# Engineering a nanobody against a streptococcal DNA alkylation repair enzyme

The target is a DNA alkylation repair enzyme from *Streptococcus*, or possibly one domain of it.

Target sequence: MSLADLLEELEAAKDLEKAGPMEAYMRNQFPFLGIVAPERNALYKKYFPSAKKAKVIDWAFVETCWEKEPREYQYVAANYLKAMQSYLTESDLPNLSVWS

Starting nanobody, numbered sequentially along the chain: QVQLVESGGGSVQAGGSLRLSCVASGDFKSFIILGWFRQAPGKEREGVAALIVAIGSTYYADSVKGRFTVSLDNAKNTVYLQMNSLKPEDTALYYCAALVIDDDDDDDTWVRIYWGQGTQVTVSA

The predicted pose of the binder on its target:
Amino acid sequence: MSLADLLEELEAAKDLEKAGPMEAYMRNQFPFLGIVAPERNALYKKYFPSAKKAKVIDWAFVETCWEKEPREYQYVAANYLKAMQSYLTESDLPNLSVWS
Amino acid sequence: QVQLVESGGGSVQAGGSLRLSCVASGDFKSFIILGWFRQAPGKEREGVAALIVAIGSTYYADSVKGRFTVSLDNAKNTVYLQMNSLKPEDTALYYCAALVIDDDDDDDTWVRIYWGQGTQVTVSA
């Protein structure tokens, strides 16, 4: 189960009726897919165990999420880093620029 | 919100030492990475030293290895940079940076980088 499949499943679950209120709550500063936290948490539980087996942070995945406009992608990237933080090594530190 | 305040900069002759401090305050869950960056006139900002909080691992730029030491005092939320055997090339504005897990209300996890205002280090020949 790949992290790319996670993003495809996330995109497929978008819900314009939920997206509107979420965007209004954030003062229309960000577009949203309409994927609420319980649905996102289910995706994390499904996909992150396989990612943890690699024991290496996929920075390309983080960057991909961070560059997308809908806010849920940034939530996915943040939860991924939270889940993977024990696998950070000194060789990962040059990748700090993707966080700005 | 997290605030980072650096101190300890100043002027020193080559071969000297300085200890920079960065006090972190505010509302946060945990640090992922605490680090020091620097920017010299006419150059891009570069990473100097960092600490991965969960495992205690450290990173140093090649130019400072063996001379600089990064450390954390969890009780005071303070990260330090001990700089020994300073060289004129170390002259720069030094910034503290923190990558923080900053959970929003209840459900949302967010990761955010915070920067201090910087403290000047000047090393004369």

Every structure and binding outcome described here is computed, not measured.

## Trial 1: D105W/T109L

The CDR3 swaps D105W/T109L are predicted to boost binding greatly. The starting nanobody cannot be placed reliably on the target, but now W105 lies against target Y25 and M26, and L109 against target A78, N79 and K82. Replacing small polar side chains with hydrophobic ones plausibly provides a grip on these helices, although the two contributions cannot be separated. This design becomes the baseline.

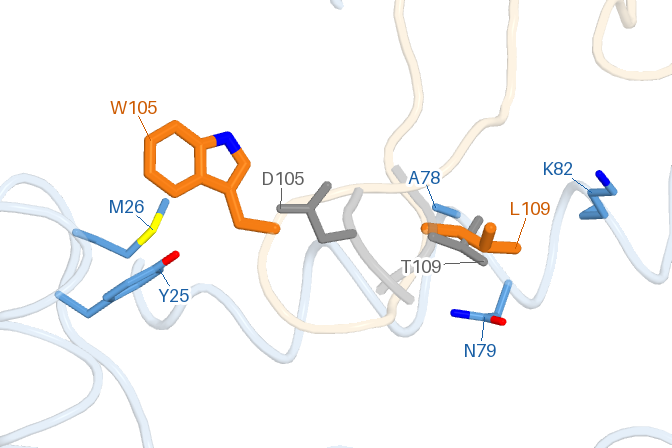
D105W/T109L beside target Y25, M26, A78, N79 and K82, with old side chains gray, new ones orange and target residues blue. Here and below, any dashes link polar atoms that lie close in one sampled model; the text counts only contacts that most of the models share.

## Trial 2: I33V/Y59I/L99M/L109E

With I33V/Y59I/L99M/L109E, the nanobody is expected to be a much weaker binder, so the baseline stays. In a shifted pose, E109 forms a salt bridge with target K82 but leaves A78 and N79. The shorter V33 only grazes the target, whereas I33 rested on its L93 and L96. The new charge pairing apparently fails to repay the lost packing, and binder D62 also comes close to the like-charged target E90.

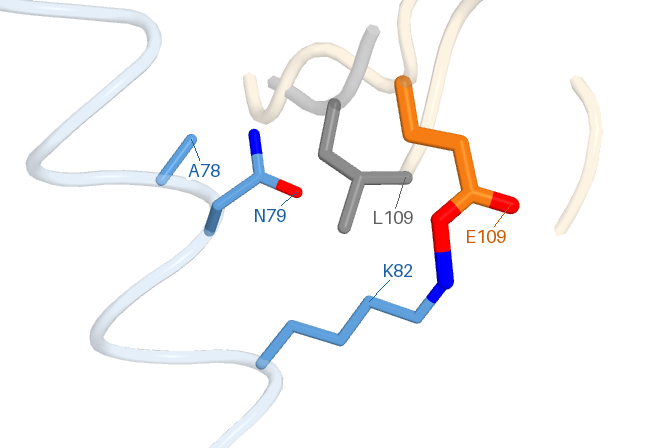
L109E with target A78, N79 and K82.

## Trial 3: D107S/L109Y

D107S/L109Y is predicted to impair binding severely and is discarded. In the baseline, D107 merely brushes target A37 and R40, while L109 sits against target A78, N79 and K82. Tyrosine may be too bulky for that site, but the variant has no dependable bound structure in which to check.

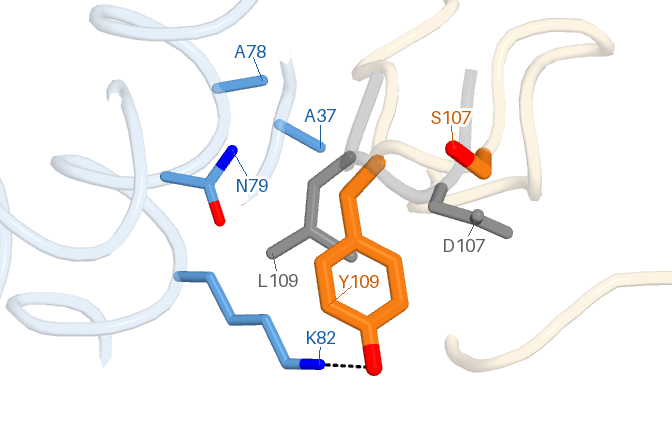
D107S/L109Y near target A37, A78, N79 and K82.

## Trial 4: S57A/W105A

S57A/W105A is predicted to improve binding and becomes the baseline. Binder position 57, in CDR2, makes no consistent contact before or after, and A105 gives up the tryptophan's hold on target Y25 and M26. Elsewhere, binder I101 gains a backbone hydrogen bond to target K82, and binder D107 a salt bridge to target R40. The large ring is evidently dispensable, and removing it may let CDR3 settle more favorably.

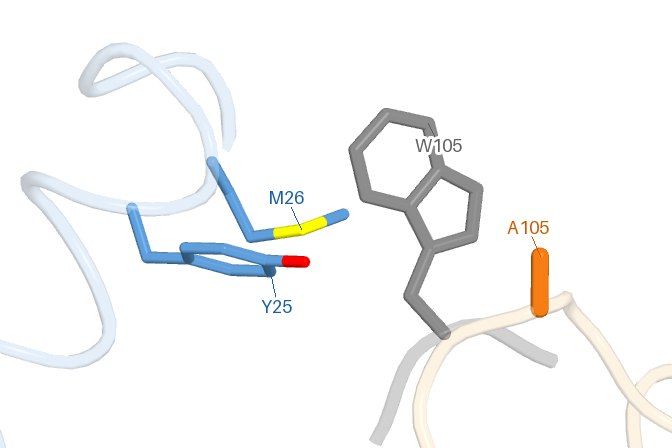
W105A beside target Y25 and M26.

## Trial 5: F31M/L109I

A much weaker binder is expected from F31M/L109I, which is not kept. M31 loses a faint CDR1 contact with target Q85. I109 reaches target A78, N79 and K82, yet the hydrogen bond and salt bridge gained in trial 4 both disappear. Isoleucine branches closer to the backbone than leucine and could disturb the loop, though F31M may share the responsibility.

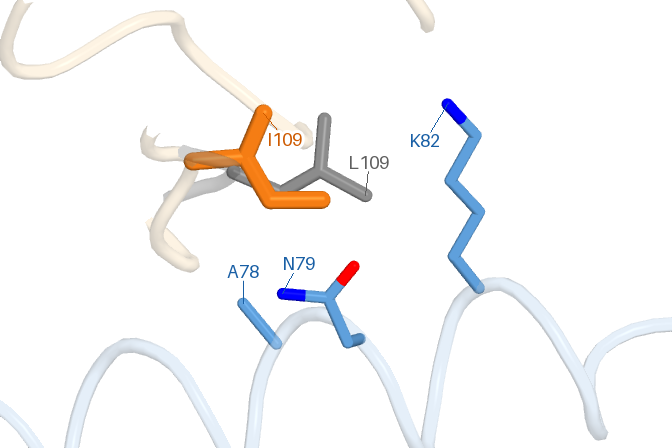
L109I with target A78, N79 and K82.

## Trial 6: I32L/D106G/D108E/L109Q

Together, I32L/D106G/D108E/L109Q are predicted to diminish binding sharply, leaving the baseline unchanged. No trustworthy complex emerges. Previously, binder I32 touched target Q85, binder D108 paired with target R40, and binder L109 lay on target N79 and K82. A polar amide at 109 and a flexible glycine at the noncontacting position 106 are both plausible liabilities, but neither is tested alone.

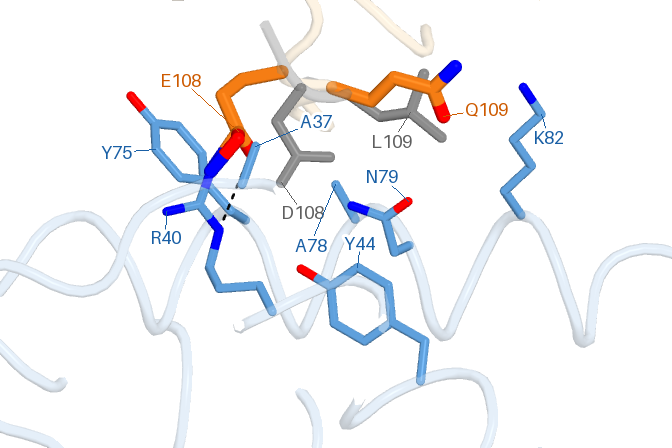
D108E/L109Q among target R40, Y44, Y75, N79 and K82.

## Trial 7: D104I/D108T/L109I/I113K

The variant D104I/D108T/L109I/I113K is expected to be a far weaker binder and is set aside. I104 loses the salt bridge to target R71. T108 keeps only a hydrogen bond in place of the bridge to target R40, and drops hydrogen bonds to target Y44 and N79. K113 trades packing for a bond to the target backbone. Removing two acids that face arginines probably contributes to the decline.

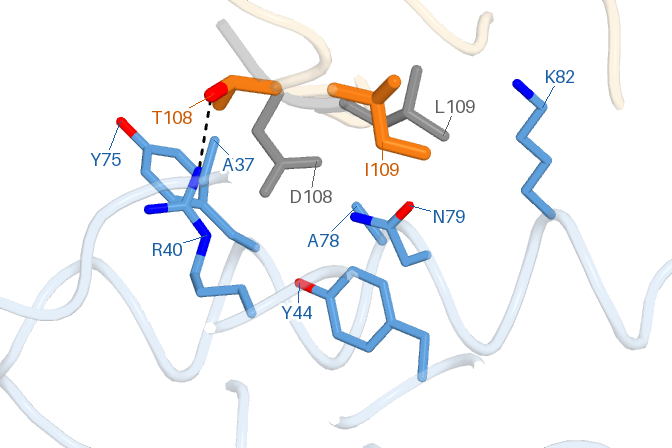
D108T/L109I among target R40, Y44, Y75, N79 and K82.

## Trial 8: I52P/I55S/I101F/D108E

I52P/I55S/I101F/D108E is predicted to boost binding, and all four swaps enter the baseline. In CDR2, P52 keeps target L88 but releases T89, while S55 only skims target S86. F101 lies on target K82 and Q85, where isoleucine met A78, L81 and K82. E108 preserves the salt bridge to target R40 and packing with Y75, without the hydrogen bonds to Y44 and N79.

These local changes do not obviously explain the gain. The pose also moves, bringing binder I32, F37 and A50 onto target L81, L93 and E90, respectively, so the benefit may lie in the overall fit.

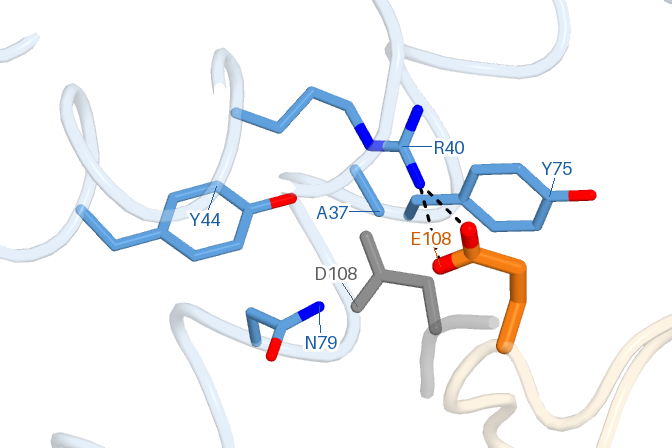
D108E with target A37, R40, Y44, Y75 and N79.

## Trial 9: S30D/I32L

The CDR1 pair S30D/I32L is predicted to diminish binding and is dropped. D30 makes only glancing contact with target K82, and L32 meets target Q85 instead of L81. Binder F37 and A50 also lose target L93 and E90, respectively. Some of the fit gained in trial 8 thus seems to be undone.

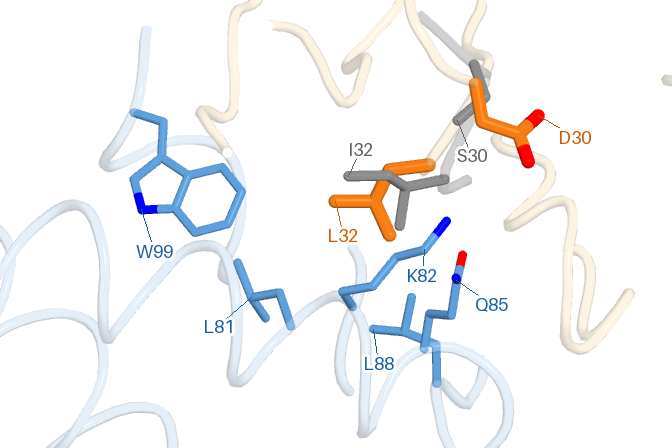
S30D/I32L near target L81, K82, Q85, L88 and W99.

## Trial 10: Y59D/L99P/D104S/I113A

Y59D/L99P/D104S/I113A is expected to give a much weaker binder, so the baseline holds. S104 forfeits both the salt bridge to target R71 and the hydrogen bond to Y75. P99 moves from target W99 to L93 and L96, and the small A113 no longer covers target L96, W99 and S100. D59 also places an acid beside target E90. Any of these could be costly.

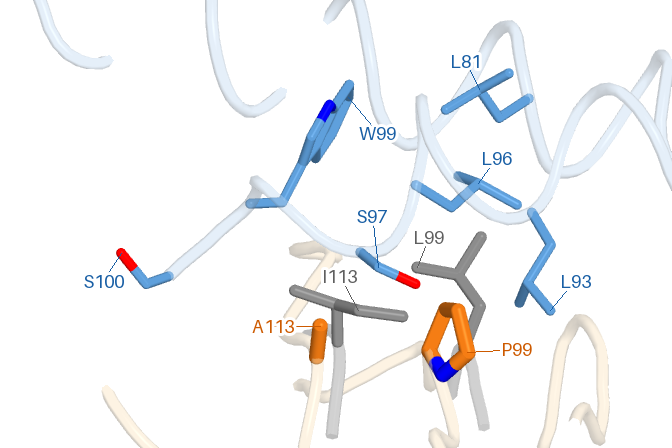
Binder swaps L99P/I113A with target L93, L96, S97, W99 and S100.

## Trial 11: P52D/A54G/L99F/F101L

Introducing P52D/A54G/L99F/F101L is predicted to impair binding greatly, and none of the swaps is retained. The original residues touch target K82, Q85, L88 and W99, whereas the variant's placement is too uncertain to assign contacts. An aspartate facing the nonpolar target L88 is one possible cause.

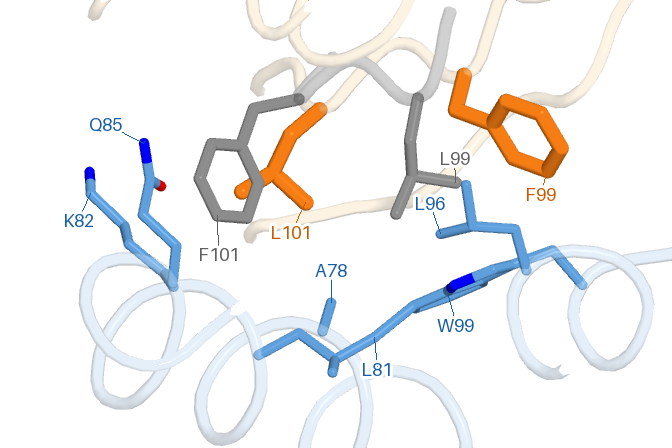
Binder swaps L99F/F101L near target K82, Q85, L96 and W99.

## Trial 12: I32L/V111L

I32L/V111L is predicted to diminish binding substantially and is rejected. Binder V111 fits against target A78, L81 and W99, but the longer leucine makes only marginal contact with target W66, A78 and L81. L32 spreads across target L81, Q85 and L88 without rescuing the design. Side-chain shape appears to matter here even when hydrophobic character is conserved.

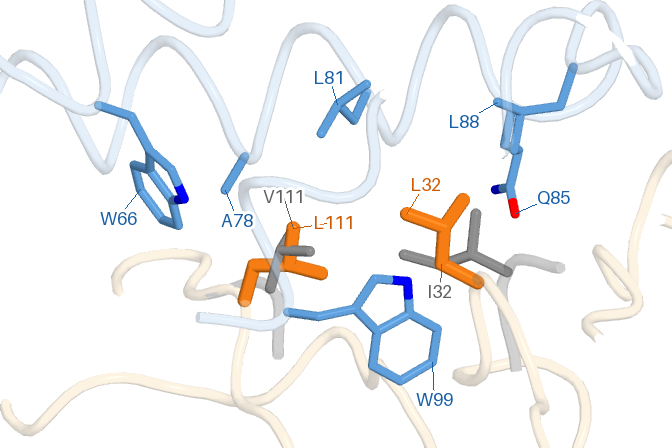
I32L/V111L among target W66, A78, L81, Q85, L88 and W99.

## Trial 13: I33T/A54N

The nanobody carrying I33T/A54N is expected to be a far weaker binder and does not replace the baseline. T33 keeps target L96 but loses L88, while N54 adds a hydrogen bond to target Q85. Putting a hydroxyl where isoleucine spanned two leucines may cost more than that bond returns.

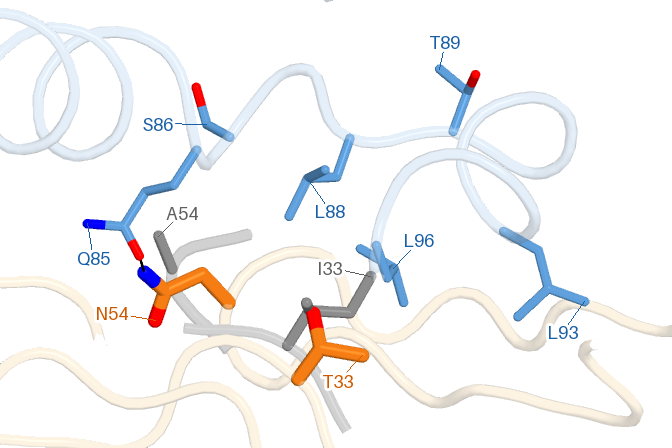
I33T/A54N near target Q85, L88, L93 and L96.

## Trial 14: A50N/I113F

A50N/I113F is predicted to impair binding heavily, and the baseline stands. N50 retains target L93 but loses E90. F113 stays on target W99 and S100 while exchanging L96 for S97. The larger side chains may fit less well, although such modest contact changes do not fully explain so large a decline.

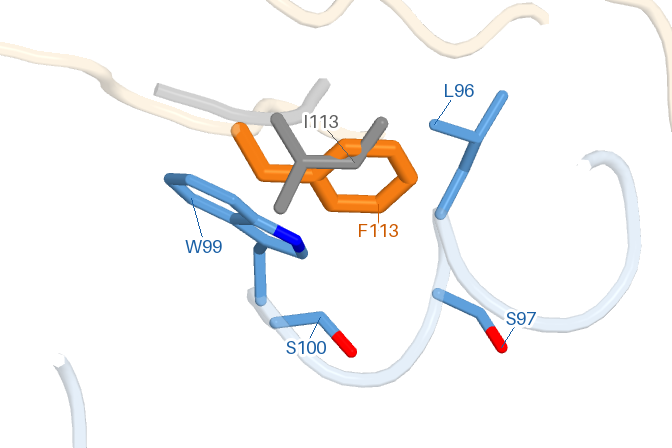
I113F beside target L96, S97, W99 and S100.

## Trial 15: F101I/D106E

From F101I/D106E comes a design expected to be a much weaker binder, and it is not kept. I101 touches target A78 and K82 but not Q85, and E106 reaches target M26 as well as Y25. The pose changes, separating binder I32, I33 and F37 from target L81, L96 and L93, respectively. Isoleucine served at 101 in earlier baselines, so any preference for phenylalanine may depend on the surrounding swaps.

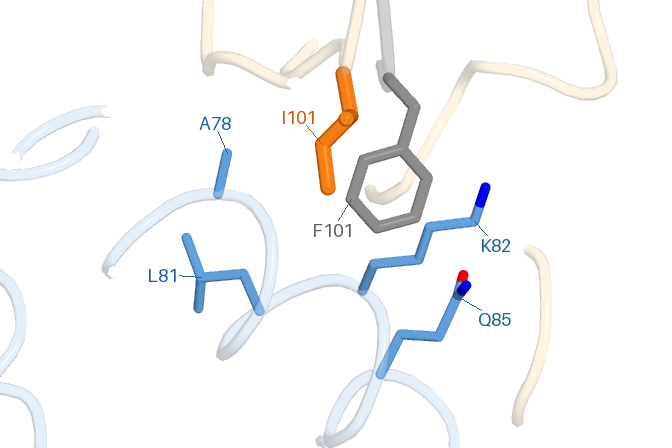
F101I with target A78, L81, K82 and Q85.

## Trial 16: Y59N/V111W

Y59N/V111W is predicted to diminish binding greatly and is discarded. W111 keeps the valine's partners and adds target W66, L96 and S100. N59 replaces packing on target T89 and E90 with a hydrogen bond to E90. Meanwhile the nanobody shifts, and its I32, I33 and A50 each lose a target leucine. The tryptophan may gain its contacts at the expense of the wider interface.

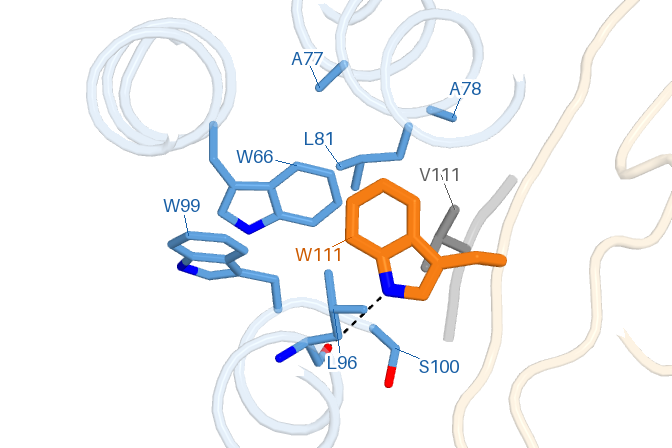
V111W among target W66, A78, L81, L96, W99 and S100.

## Trial 17: I32L/D104I

A far weaker binder is expected with I32L/D104I, so neither swap is adopted. L32 retains target L81 and adds Q85, but I104 finds no lasting partner in place of target R71 and Y75. This again suggests a role for the aspartate, although its removal is not isolated.

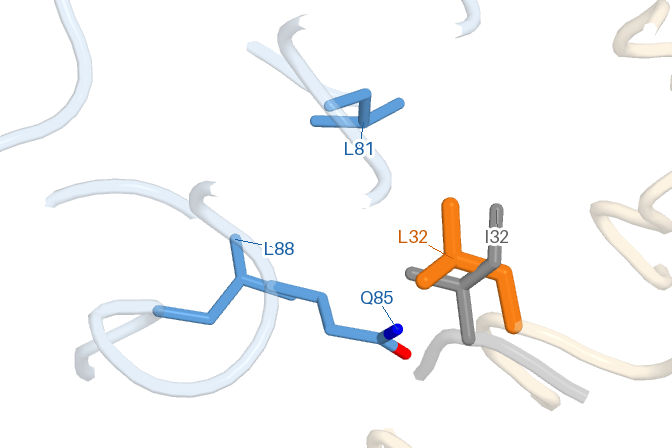
I32L beside target L81, Q85 and L88.

## Trial 18: S55T/Y59P/F101E/E108D

The combination S55T/Y59P/F101E/E108D is predicted to impair binding severely and is dropped. T55 and P59 pick up packing on target S86 and L88, respectively, and D108 still pairs with target R40. E101 exchanges aromatic packing for a salt bridge to target K82. As the pose moves, binder I32, I33 and F37 lose leucine partners, which the added charge pair seemingly cannot offset.

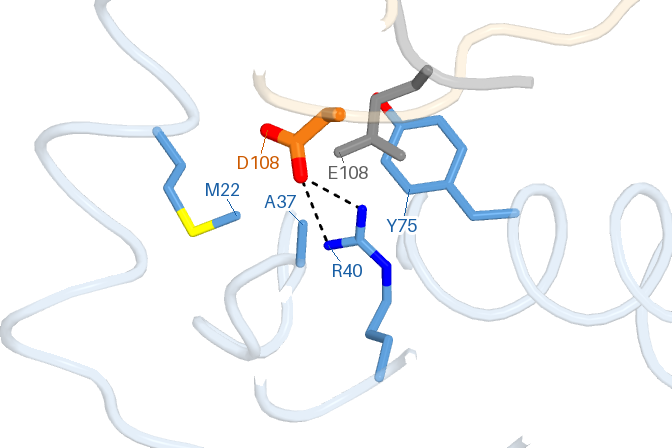
E108D with target M22, A37, R40 and Y75.

## Trial 19: V111L/I113D

V111L/I113D is expected to make a much weaker binder, and the baseline is retained. L111 leaves target A78, L81 and W99 for W66, while D113 makes no stable contact where isoleucine covered target L96, W99 and S100. A carboxylate probably suits this largely nonpolar patch poorly, because burying it means giving up water without gaining a countercharge.

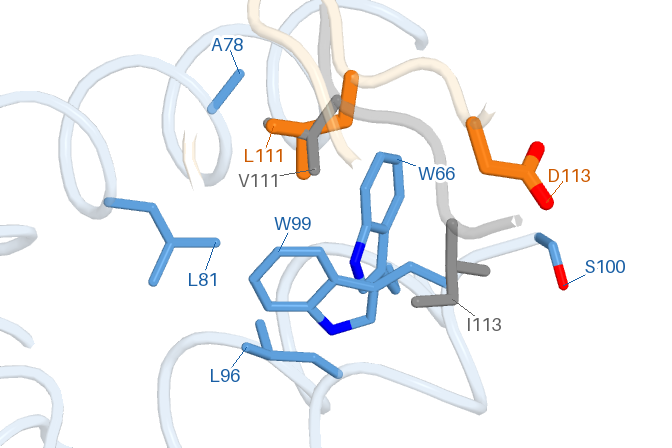
V111L/I113D among target W66, A78, L81, L96, W99 and S100.

## The resulting design

The best design overall comes from trial 8. It carries I52P/I55S/S57A/I101F/D105A/D108E/T109L, has a confidently modelled interface, and is expected to be a far stronger binder than the starting nanobody.

Final sequence: QVQLVESGGGSVQAGGSLRLSCVASGDFKSFIILGWFRQAPGKEREGVAALPVASGATYYADSVKGRFTVSLDNAKNTVYLQMNSLKPEDTALYYCAALVFDDDADDELWVRIYWGQGTQVTVSA

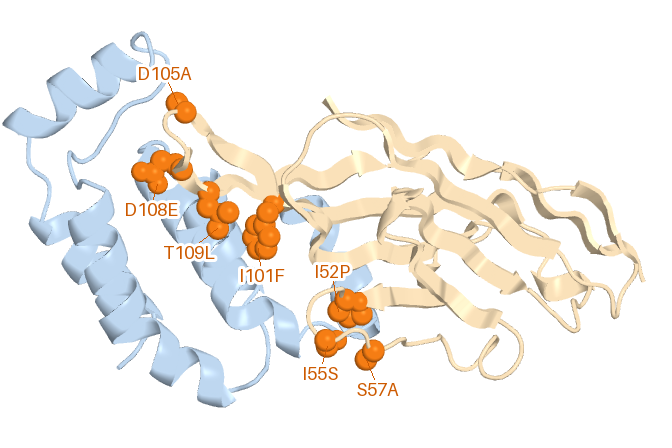
The final complex, with the target pale blue, the binder pale orange and side chains that differ from the start as orange spheres.

## What this target wants from a binder

Because every trial combines swaps, preferences at single positions remain inferences.

The predictions favor a closely fitted hydrophobic CDR3. Leucine at 109 lies on target A78, N79 and K82, and phenylalanine at 101 on target K82 and Q85. Binder L99, V111 and I113 gather around target W99. Binder W110, never varied, rests against target W66, R71, Q74 and Y75.

They also favor acids opposite the target's arginines: aspartate at binder 104 for R71, and glutamate or aspartate at binder 108 for R40. Outside CDR3, nonpolar binder I32, I33, A50, P52 and framework F37 cover target L81, L88, L93 and L96, with binder Y59 on target T89 and E90. Alanine suffices at binder 105.

The predictions argue against removing those acids, putting polar groups at binder 33, 109 or 113, enlarging 111, or trading packing for a salt bridge to target K82. Even the conservative swaps I32L, L109I and V111L appear only in designs expected to bind more weakly. The favored side chains are those that suit their own site while leaving the rest of the interface seated.